# Minibinder replacements against an Ancylostoma ceylanicum repeat protein

The target was the tetratricopeptide repeat protein 21A/21B fifth ARM repeats domain-containing protein from Ancylostoma ceylanicum.

Target sequence: MKIFRRLDHYHALARCLELAWRAGHVDQADKFLKKAIENNPRASVDAGYNYCKGLHEWYSGEPNAALQAFNRARRDLEWGERALYNMIEIVLNPDNEVIGGEVLDHVEERGDDADREMAAKTAERFLKEVTFKNNNSKYILMENSILVASGVRANIQRALDRLLPIVGNEGRQTQAWSERLARFGLRLNVSTMGCRVAMA

Starting binder sequence: GGEEEMEQFFSKLKAFFKFIIKMKRKYEKIEEKDPDDSEEDEEEKEKFNKKLNKIFDIFKAFYAEMKAEAEEEEEEERRKKEQ

In silico complex, binder last:
């Protein structure tokens, strides 16, 4: 196997797992994970493999197994940041109401206040391990997700206060880029996102 | 920017919008569990909702502009193909 194909293999697999999950065919991706082990017994310690295994377990409704797999990828320079963010989402949503960044509308949140505070502290420890923090929208969103997950009204207001100027700045950039974004949006099917914005 | 920068920017906007919806949902659930509201609580809720609506208005304006531009480009492409 060429070195280029090996480096791209797990990036492509992670994308395929996401697409398969959105299409309702997560079970088909298990074959590729099994094949990776058969072709390379050391795959079980590879960060890319463990990240993909974490995604598969998460999409399959096994968040604790997903945490274990993401934890094996946690310290890798390429995969660790993505793994940490997914671990944070899992711990902040103990009823598995958020999978792969999507809020599941039919799942009721049943956690109590003590469990929410412990989850927030655990998520804060994971977030401190993230290296790239400046001008990182994902980091900003996870930091504020911890505030919101506490379930305290004051913290949610504080999260909104932090986001308002950031979204305002992004809105000004959007207006400056509107013609370019419109052409790009035709390629990305802007109508789906626009429908959800209009209904909000 | 190139197409890659555009995809990152659009993905960022999408992520912010999804988060704001989640935040609204969480805030509303707390209000449903506190039946004894005071005037101070109602004033705080109004301030929160005003700030929330400012954010939604930004997203609504953005997507309305993109939709209008996309419809104009589709109309021009259709006219060119008919010729």
């Amino acid at each position: 196997m060429k070195i280029f194909r090996r480096l791209d293999h797990y990036h492509a697999l992670a994308r395929c797992l996401e697409l398969a999950w959105r299409a309702g065919h997560v079970d088909q991706a298990d074959k590729f994970l099994k094949k990776a082990i058969e072709n390379n017994p050391r795959a079980s310690v590879d960060a890319g493999y463990n990240y993909c295994k974490g995604l598969h377990e998460w999409y399959s409704g096994e968040p604790n197994a997903a945490l274990q797999a993401f934890n094996r990828a946690r310290r890798d320079l390429e995969w660790g940041e993505r793994a940490l963010y997914n671990m944070i989402e899992i711990v902040l949503n103990p009823d598995n109401e958020v999978i792969g960044g999507e809020v599941l509308d039919h799942v009721e949140e049943r956690g109590d206040d003590a469990d929410r505070e412990m989850a927030a502290k655990t998520a804060e420890r994971f977030l401190k391990e993230v290296t790239f923090k400046n001008n990182n929208s994902k980091y900003i969103l996870m930091e504020n997700s911890i505030l919101v997950a506490s379930g305290v009204r004051a913290n949610i207001q504080r999260a909104l206060d932090r986001l308002l100027p950031i979204v305002g700045n992004e809105g000004r950039q959007t207006q400056a880029w509107s013609e370019r974004l419109a052409r790009f949006g035709l390629r990305l099917n802007v109508s789906t996102m626009g429908c959800r914005v209009a209904m909000a | 920017g190139g197409e890659e920068e555009m995809e990152q920017f659009f993905s960022k906007l999408k992520a912010f919008f999804k988060f704001i919806i989640k935040m609204k949902r969480k805030y509303e659930k707390i209000e449903e569990k506190d039946p004894d509201d005071s005037e101070e609580d109602e004033e705080e809720k109004e301030k929160f909702n005003k700030k929330l609506n400012k954010i939604f208005d930004i997203f609504k304006a953005f997507y309305a502009e993109m939709k209008a531009e996309a419809e104009e480009e589709e109309e021009e492409e259709r006219r060119k193909k008919e010729q």

All structures and binding outcomes were computed, and none was checked by experiment.

## Design 1: Gly1Ser, Lys18Arg, Ile55Leu

The starting binder served as the first template. Its Gly1 made no lasting contact, Lys18 formed a salt bridge with target Glu102, and Ile55 touched target Leu164. Computationally, the variant bound comparably to the template, which was kept. Arg18 preserved the bridge, and Leu55 also reached target Leu160 and Val167. Conserved charge and hydrophobicity probably explained the similarity.

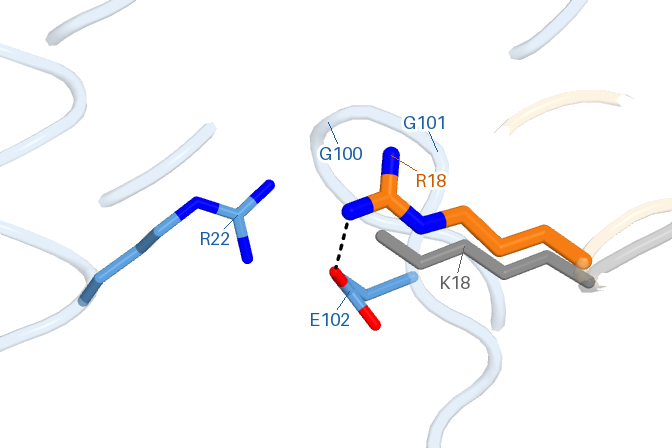
Lys18Arg near target Arg22, Gly101 and Glu102, with the old side chain gray, the new one orange and target residues blue. Each close-up shows one of several predicted models, with close polar atoms joined by dashes; the text goes by what most predictions agree on, which may be fewer bonds.

## Design 2: Phe16Ile, Glu44Tyr, Lys51Leu

Binder Phe16 lay against target Ser137, Leu141, Leu163, Ile166 and Val167. Glu44 grazed target Gln157, while Lys51 contacted target Leu160, Asp161 and Leu164. Predicted affinity stayed about level, leaving the template unchanged. In a shifted pose, Ile16 retained only target Leu141, Tyr44 hydrogen-bonded to target Asp161, and Leu51 met target Leu164 and Val167. Gains may have offset losses.

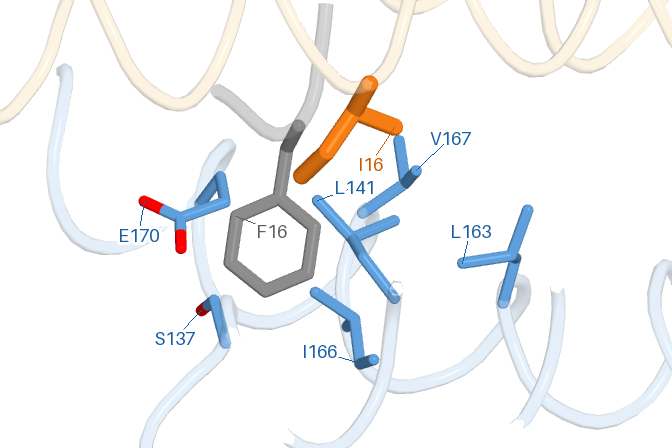
Phe16Ile with target Ser137, Leu141, Leu163, Ile166 and Val167.

## Design 3: Phe19Leu, Tyr27Phe, Lys51Glu

Binder Phe19 occupied a patch including target Leu141, Val148 and Leu163. Tyr27 hydrogen-bonded to target Gln157, and Lys51 paired with target Asp161. Modelled recognition was far poorer than the template's, and the binder could not be placed reliably. Repulsion between Glu51 and target Asp161 was plausible, although no replacement was tested alone.

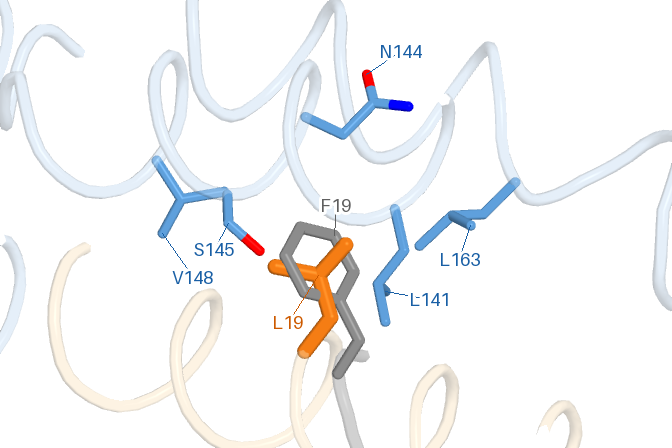
Phe19Leu among target Leu141, Asn144, Ser145, Val148 and Leu163.

## Design 4: Met23Lys, Arg25His, Met66Phe

Binder Met23 nestled among target Val148, Ile156, Ala159 and Leu160. Arg25 skimmed target Val103 and Asp105, and Met66 touched target Leu181 and Val190. In the prediction, these replacements seemed to hurt binding severely, leaving no dependable pose. Burying charged Lys23 in a nonpolar pocket was a likely cost.

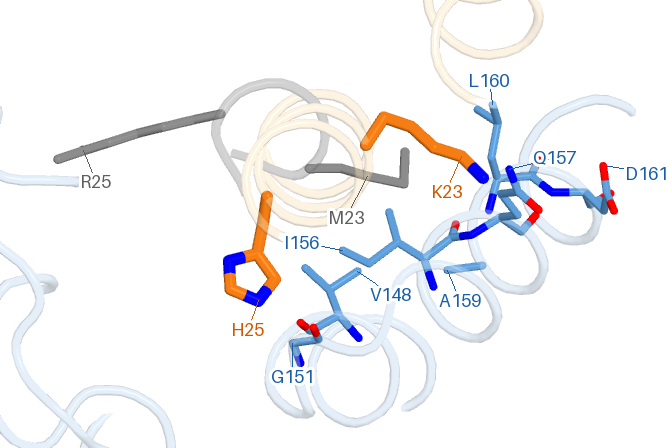
Met23Lys and Arg25His overlaid on the template's pose, with target Val148, Ile156, Ala159 and Leu160.

## Design 5: Gly2Met, Phe16Thr, Glu65Asp

Binder Gly2, at the start of helix 1, lacked a steady partner. Phe16 covered the patch around target Leu141 and Ile166, and Glu65 brushed target Gln175 and Ser178. Carrying these replacements, the binder improved in predicted binding and became the template.

The pose shifted. Met2 lay against target Trp177, Arg180 and Phe184, Thr16 hydrogen-bonded to target Glu170, and Asp65 had no stable contact. Binder Glu5 gained a salt bridge to target Arg180. Better anchoring of helix 1 may have contributed.

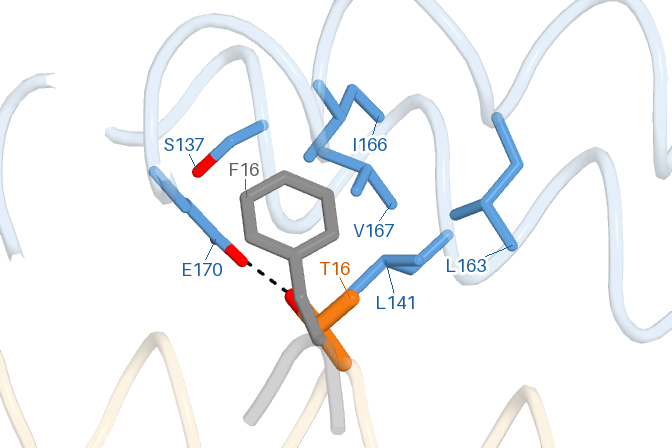
Phe16Thr with target Leu141, Ile166, Val167 and Glu170.

## Design 6: Lys18Asn, Phe48Tyr

Binder Lys18 paired with target Glu102, while Phe48 in helix 2 rested on target Ile156, Gln157 and Leu160. The computed outcome against the template was a large loss. Asn18 hydrogen-bonded to the backbone of target Gly101 but formed no salt bridge. Tyr48 lost target Gln157, and binder Met23 lost target Ile156. Either the missing charge or a hydroxyl beside the hydrophobic patch could have been responsible.

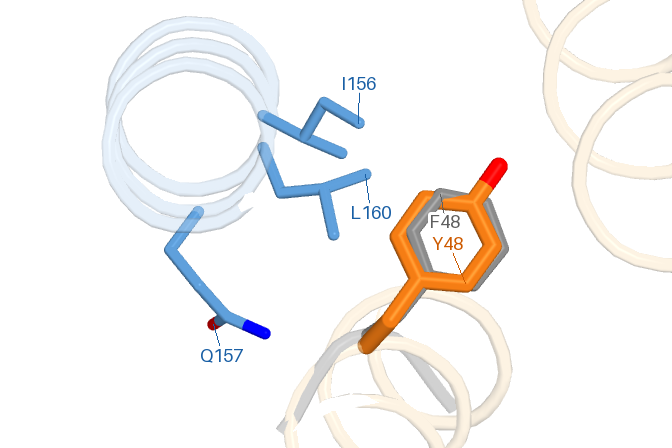
Phe48Tyr with target Ile156, Gln157 and Leu160, the template overlaid on the new pose.

## Design 7: Phe9Met, Phe48Leu, Tyr63Lys

Binder Phe9 contacted target Glu170, Gln173, Thr174 and Trp177. Phe48 covered the patch around target Ile156, and loop residue Tyr63 had no steady partner. Computationally, the variant bound far less favorably than the template, with no well-defined placement. Flexible or smaller side chains perhaps substituted poorly for the flat rings of Phe9 and Phe48.

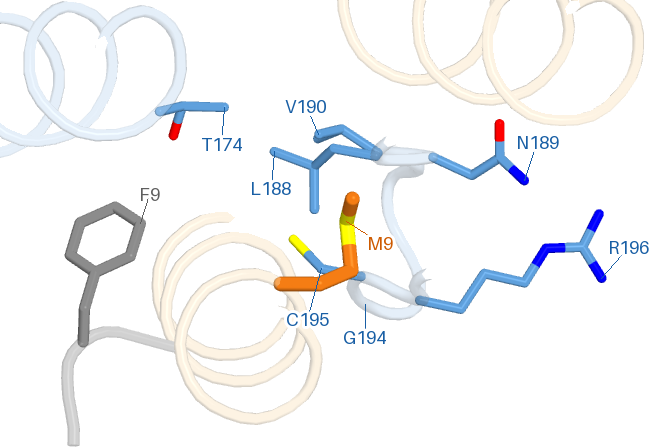
Phe9Met overlaid on the template's pose, with target Thr174, Leu188, Val190 and Cys195.

## Design 8: Lys18Arg, Phe19Leu, Phe62His

Binder Lys18 paired with target Glu102 but lay near the like-charged target Arg22. Phe19 filled the patch around target Leu141 and Val148, and Phe62 touched target Thr174. Predicted affinity rose, and this design became the template.

Arg18 formed salt bridges with target Glu89 and Asp105, while Leu19 kept all of its predecessor's partners. His62 hydrogen-bonded to target Gln175 and, backbone to backbone, to target Val190. The polar contacts probably helped, but Lys18Arg had brought no evident gain in design 1, so any benefit seemed to depend on context. Leu19 was tolerated here, which cast suspicion on the other replacements in design 3.

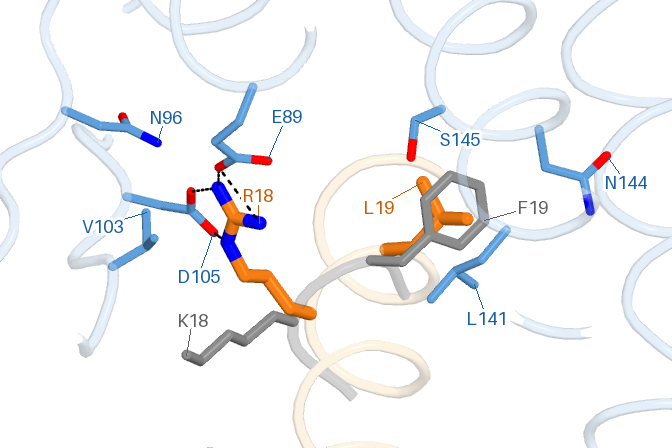
Phe19Leu and Lys18Arg with target Glu89, Val103, Asp105, Leu141 and Asn144.

## Design 9: Leu52Val, His62Trp, Met66Phe

Binder Leu52 grazed target Leu160, His62 engaged target Thr174, Gln175 and Val190, and Met66 touched target Ser191. Modelled recognition was much poorer than the template's. Val52 met target Leu160 and Phe66 met target Val190, but Trp62 lost the hydrogen bonds, and binder Arg18 lost its salt bridges. Tryptophan may have been too bulky for a site that accepted phenylalanine and histidine.

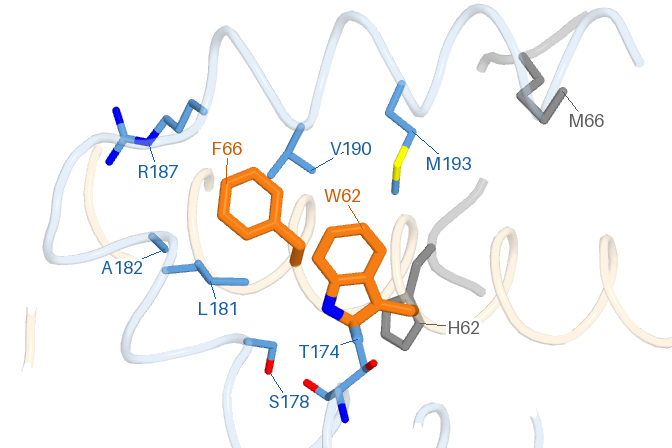
His62Trp and Met66Phe with target Thr174, Ser178, Leu181 and Val190.

## Design 10: Met2Leu, Phe10Ile, Ile58Arg

Binder Met2 touched target Trp177 and Arg180, Phe10 contacted target Trp177, Leu188 and Cys195, and Ile58 skimmed target Val167 and Gly171. The replacements seemed to hurt predicted binding greatly, and no trustworthy complex emerged. Possible causes included looser packing around target Trp177 and a new charge beside target Val167.

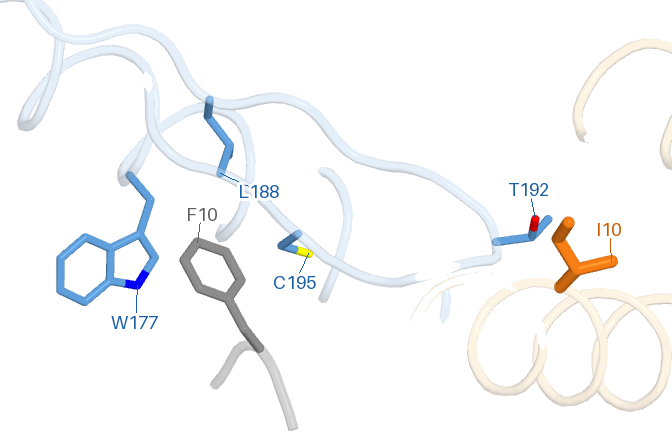
Phe10Ile overlaid on the template's pose, with target Trp177, Leu188, Thr192 and Cys195.

## Design 11: Lys29Arg, Glu31Ile

Late in helix 1, binder Lys29 brushed target Val107 and Glu109, while Glu31 made no persistent contact. With both replacements, the binder improved in computed binding and became the template. Arg29 formed a salt bridge with target Glu109. Ile31 leaned against target Arg153, which also gained a salt bridge to binder Glu44. Arginine's reach and the added nonpolar surface may both have helped secure this end of the helix.

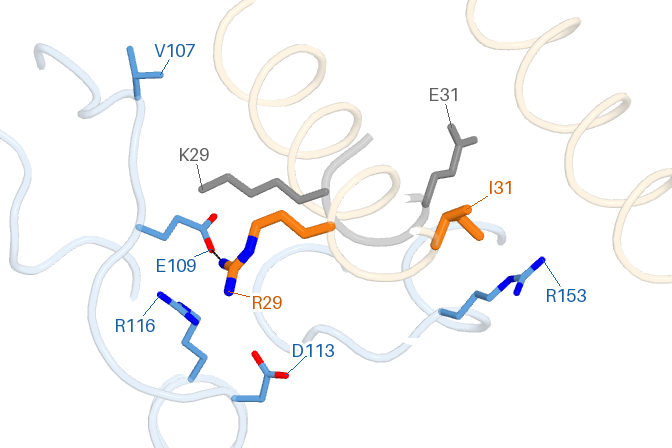
Lys29Arg and Glu31Ile with target Val107, Glu109 and Arg153.

## Design 12: Phe9Ser, Lys45Trp, Ile58Gln

Binder Phe9 lay along the target helix from Glu170 to Trp177, Lys45 grazed target Arg153, and Ile58 touched target Val167. The predicted outcome against the template was a heavy loss, with the binder's position unresolved. As in design 7, removing the Phe9 ring was a possible cause, though polar Gln58 or bulky Trp45 could also have mattered.

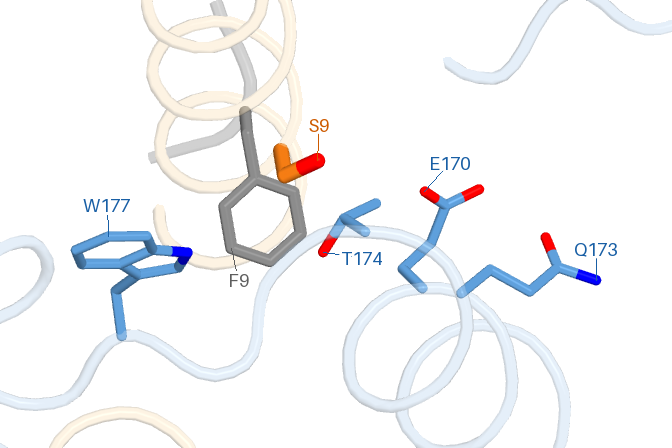
Phe9Ser with target Glu170, Gln173, Thr174 and Trp177.

## Design 13: Met6Val, Arg18Lys, Ile20Asp

Binder Met6 touched target Trp177 and Leu181, Arg18 paired with target Glu89 and Asp105, and Ile20 contacted target Leu163 and Val167. Computationally, the variant bound far worse than the template and gave no credible arrangement. Because earlier templates had tolerated Lys18, a charged Asp20 against nonpolar residues or the shorter Val6 seemed likelier causes.

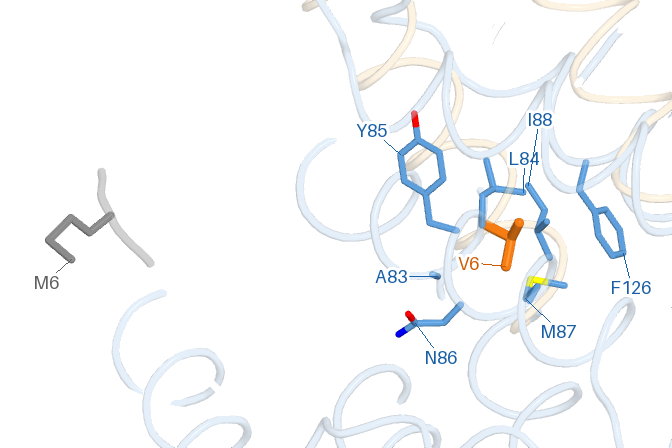
Met6Val overlaid on the template's pose, with target Leu84, Tyr85, Met87 and Phe126.

## Design 14: Ile31Pro, Phe48Met, Ala64Phe

Binder Ile31 touched target Arg153, Phe48 covered target Ile156, Gln157 and Leu160, and Ala64 shared a backbone hydrogen bond with target Val190. Expected affinity fell sharply relative to the template. Pro31 scarcely reached its partner, Met48 lost target Ile156, and Phe64 made no stable contact. Proline may have distorted helix 1. Every design replacing Phe48 had also fared badly, although none isolated that position.

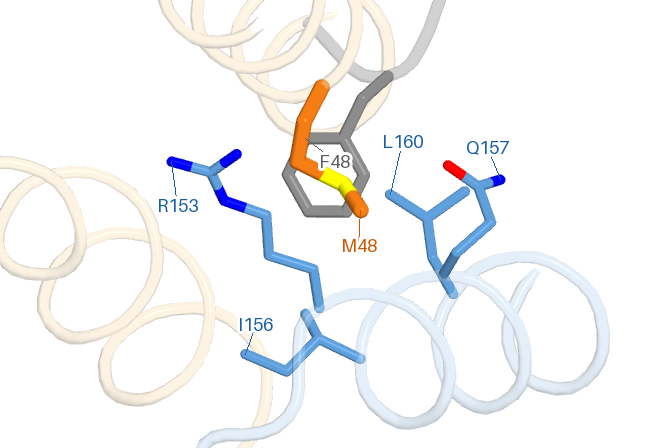
Phe48Met with target Arg153, Ile156, Gln157 and Leu160.

## Design 15: Glu5Leu, Arg25Val

Binder Glu5 rested on target Trp177 and paired with target Arg180, while Arg25 brushed target His106 and Val107. Predicted recognition was far poorer than the template's. Leu5 kept the tryptophan contact without the salt bridge, and Val25 had no steady partner. The pose shifted, separating binder Arg29 from target Glu109 and binder Ile31 from target Arg153. The Glu5 bridge may have helped align the whole helix.

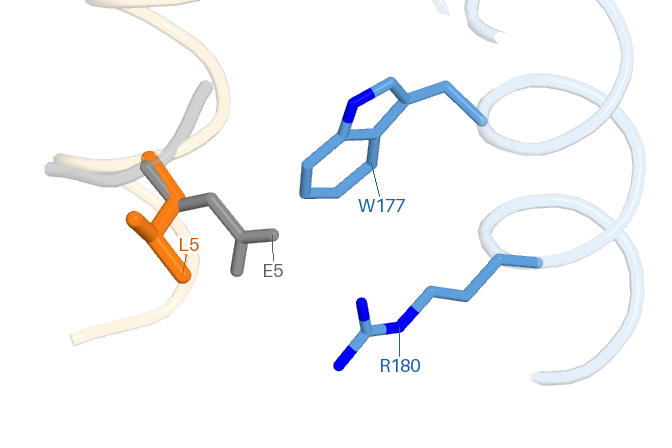
Glu5Leu with target Trp177 and Arg180.

## The final design and the target's preferences

Design 11 was the best overall, with predicted binding far better than the starting binder's. It carried Gly2Met, Phe16Thr, Lys18Arg, Phe19Leu, Lys29Arg, Glu31Ile, Phe62His and Glu65Asp.

Final binder sequence: GMEEEMEQFFSKLKATFRLIIKMKRKYERIIEKDPDDSEEDEEEKEKFNKKLNKIFDIFKAHYADMKAEAEEEEEEERRKKEQ

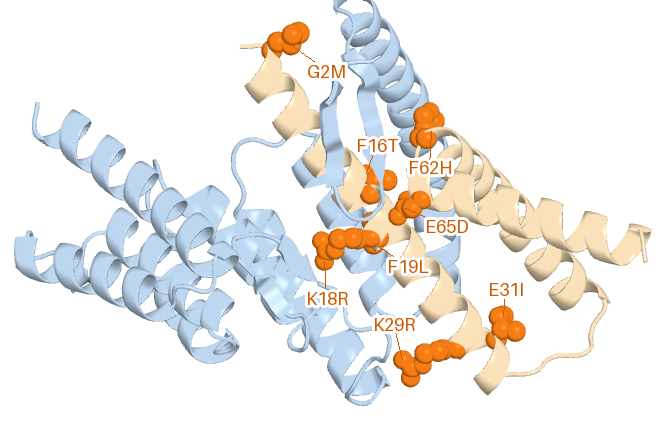
The final complex, with the target pale blue, the binder pale orange and side chains differing from the start as orange spheres.

The predictions favored a long hydrophobic binder face. Met2, Met6, Phe9 and Phe10 surrounded target Trp177, while Leu19, Ile20, Met23 and Phe48 covered the surface formed by target Val148, Ile156, Leu160 and Leu163. Binder Ile55 and Ile58 continued this face over target Val167. Aromatic rings appeared dispensable at binder positions 16 and 19.

Around that face, the predictions favored complementary polar groups: Glu5 for target Arg180, Thr16 for target Glu170, Arg18 for target Glu89 and Asp105, Arg29 for target Glu109, and Asp41 and Glu44 for target Arg153.

They disfavored designs that put charge at binder positions 20, 23 or 58, reversed it at 51, or removed it at 5 or 18. Designs lacking phenylalanine at 9, 10 or 48, or carrying Pro31 or Trp62, also fared poorly. Because replacements always came in groups, each positional preference remained an inference.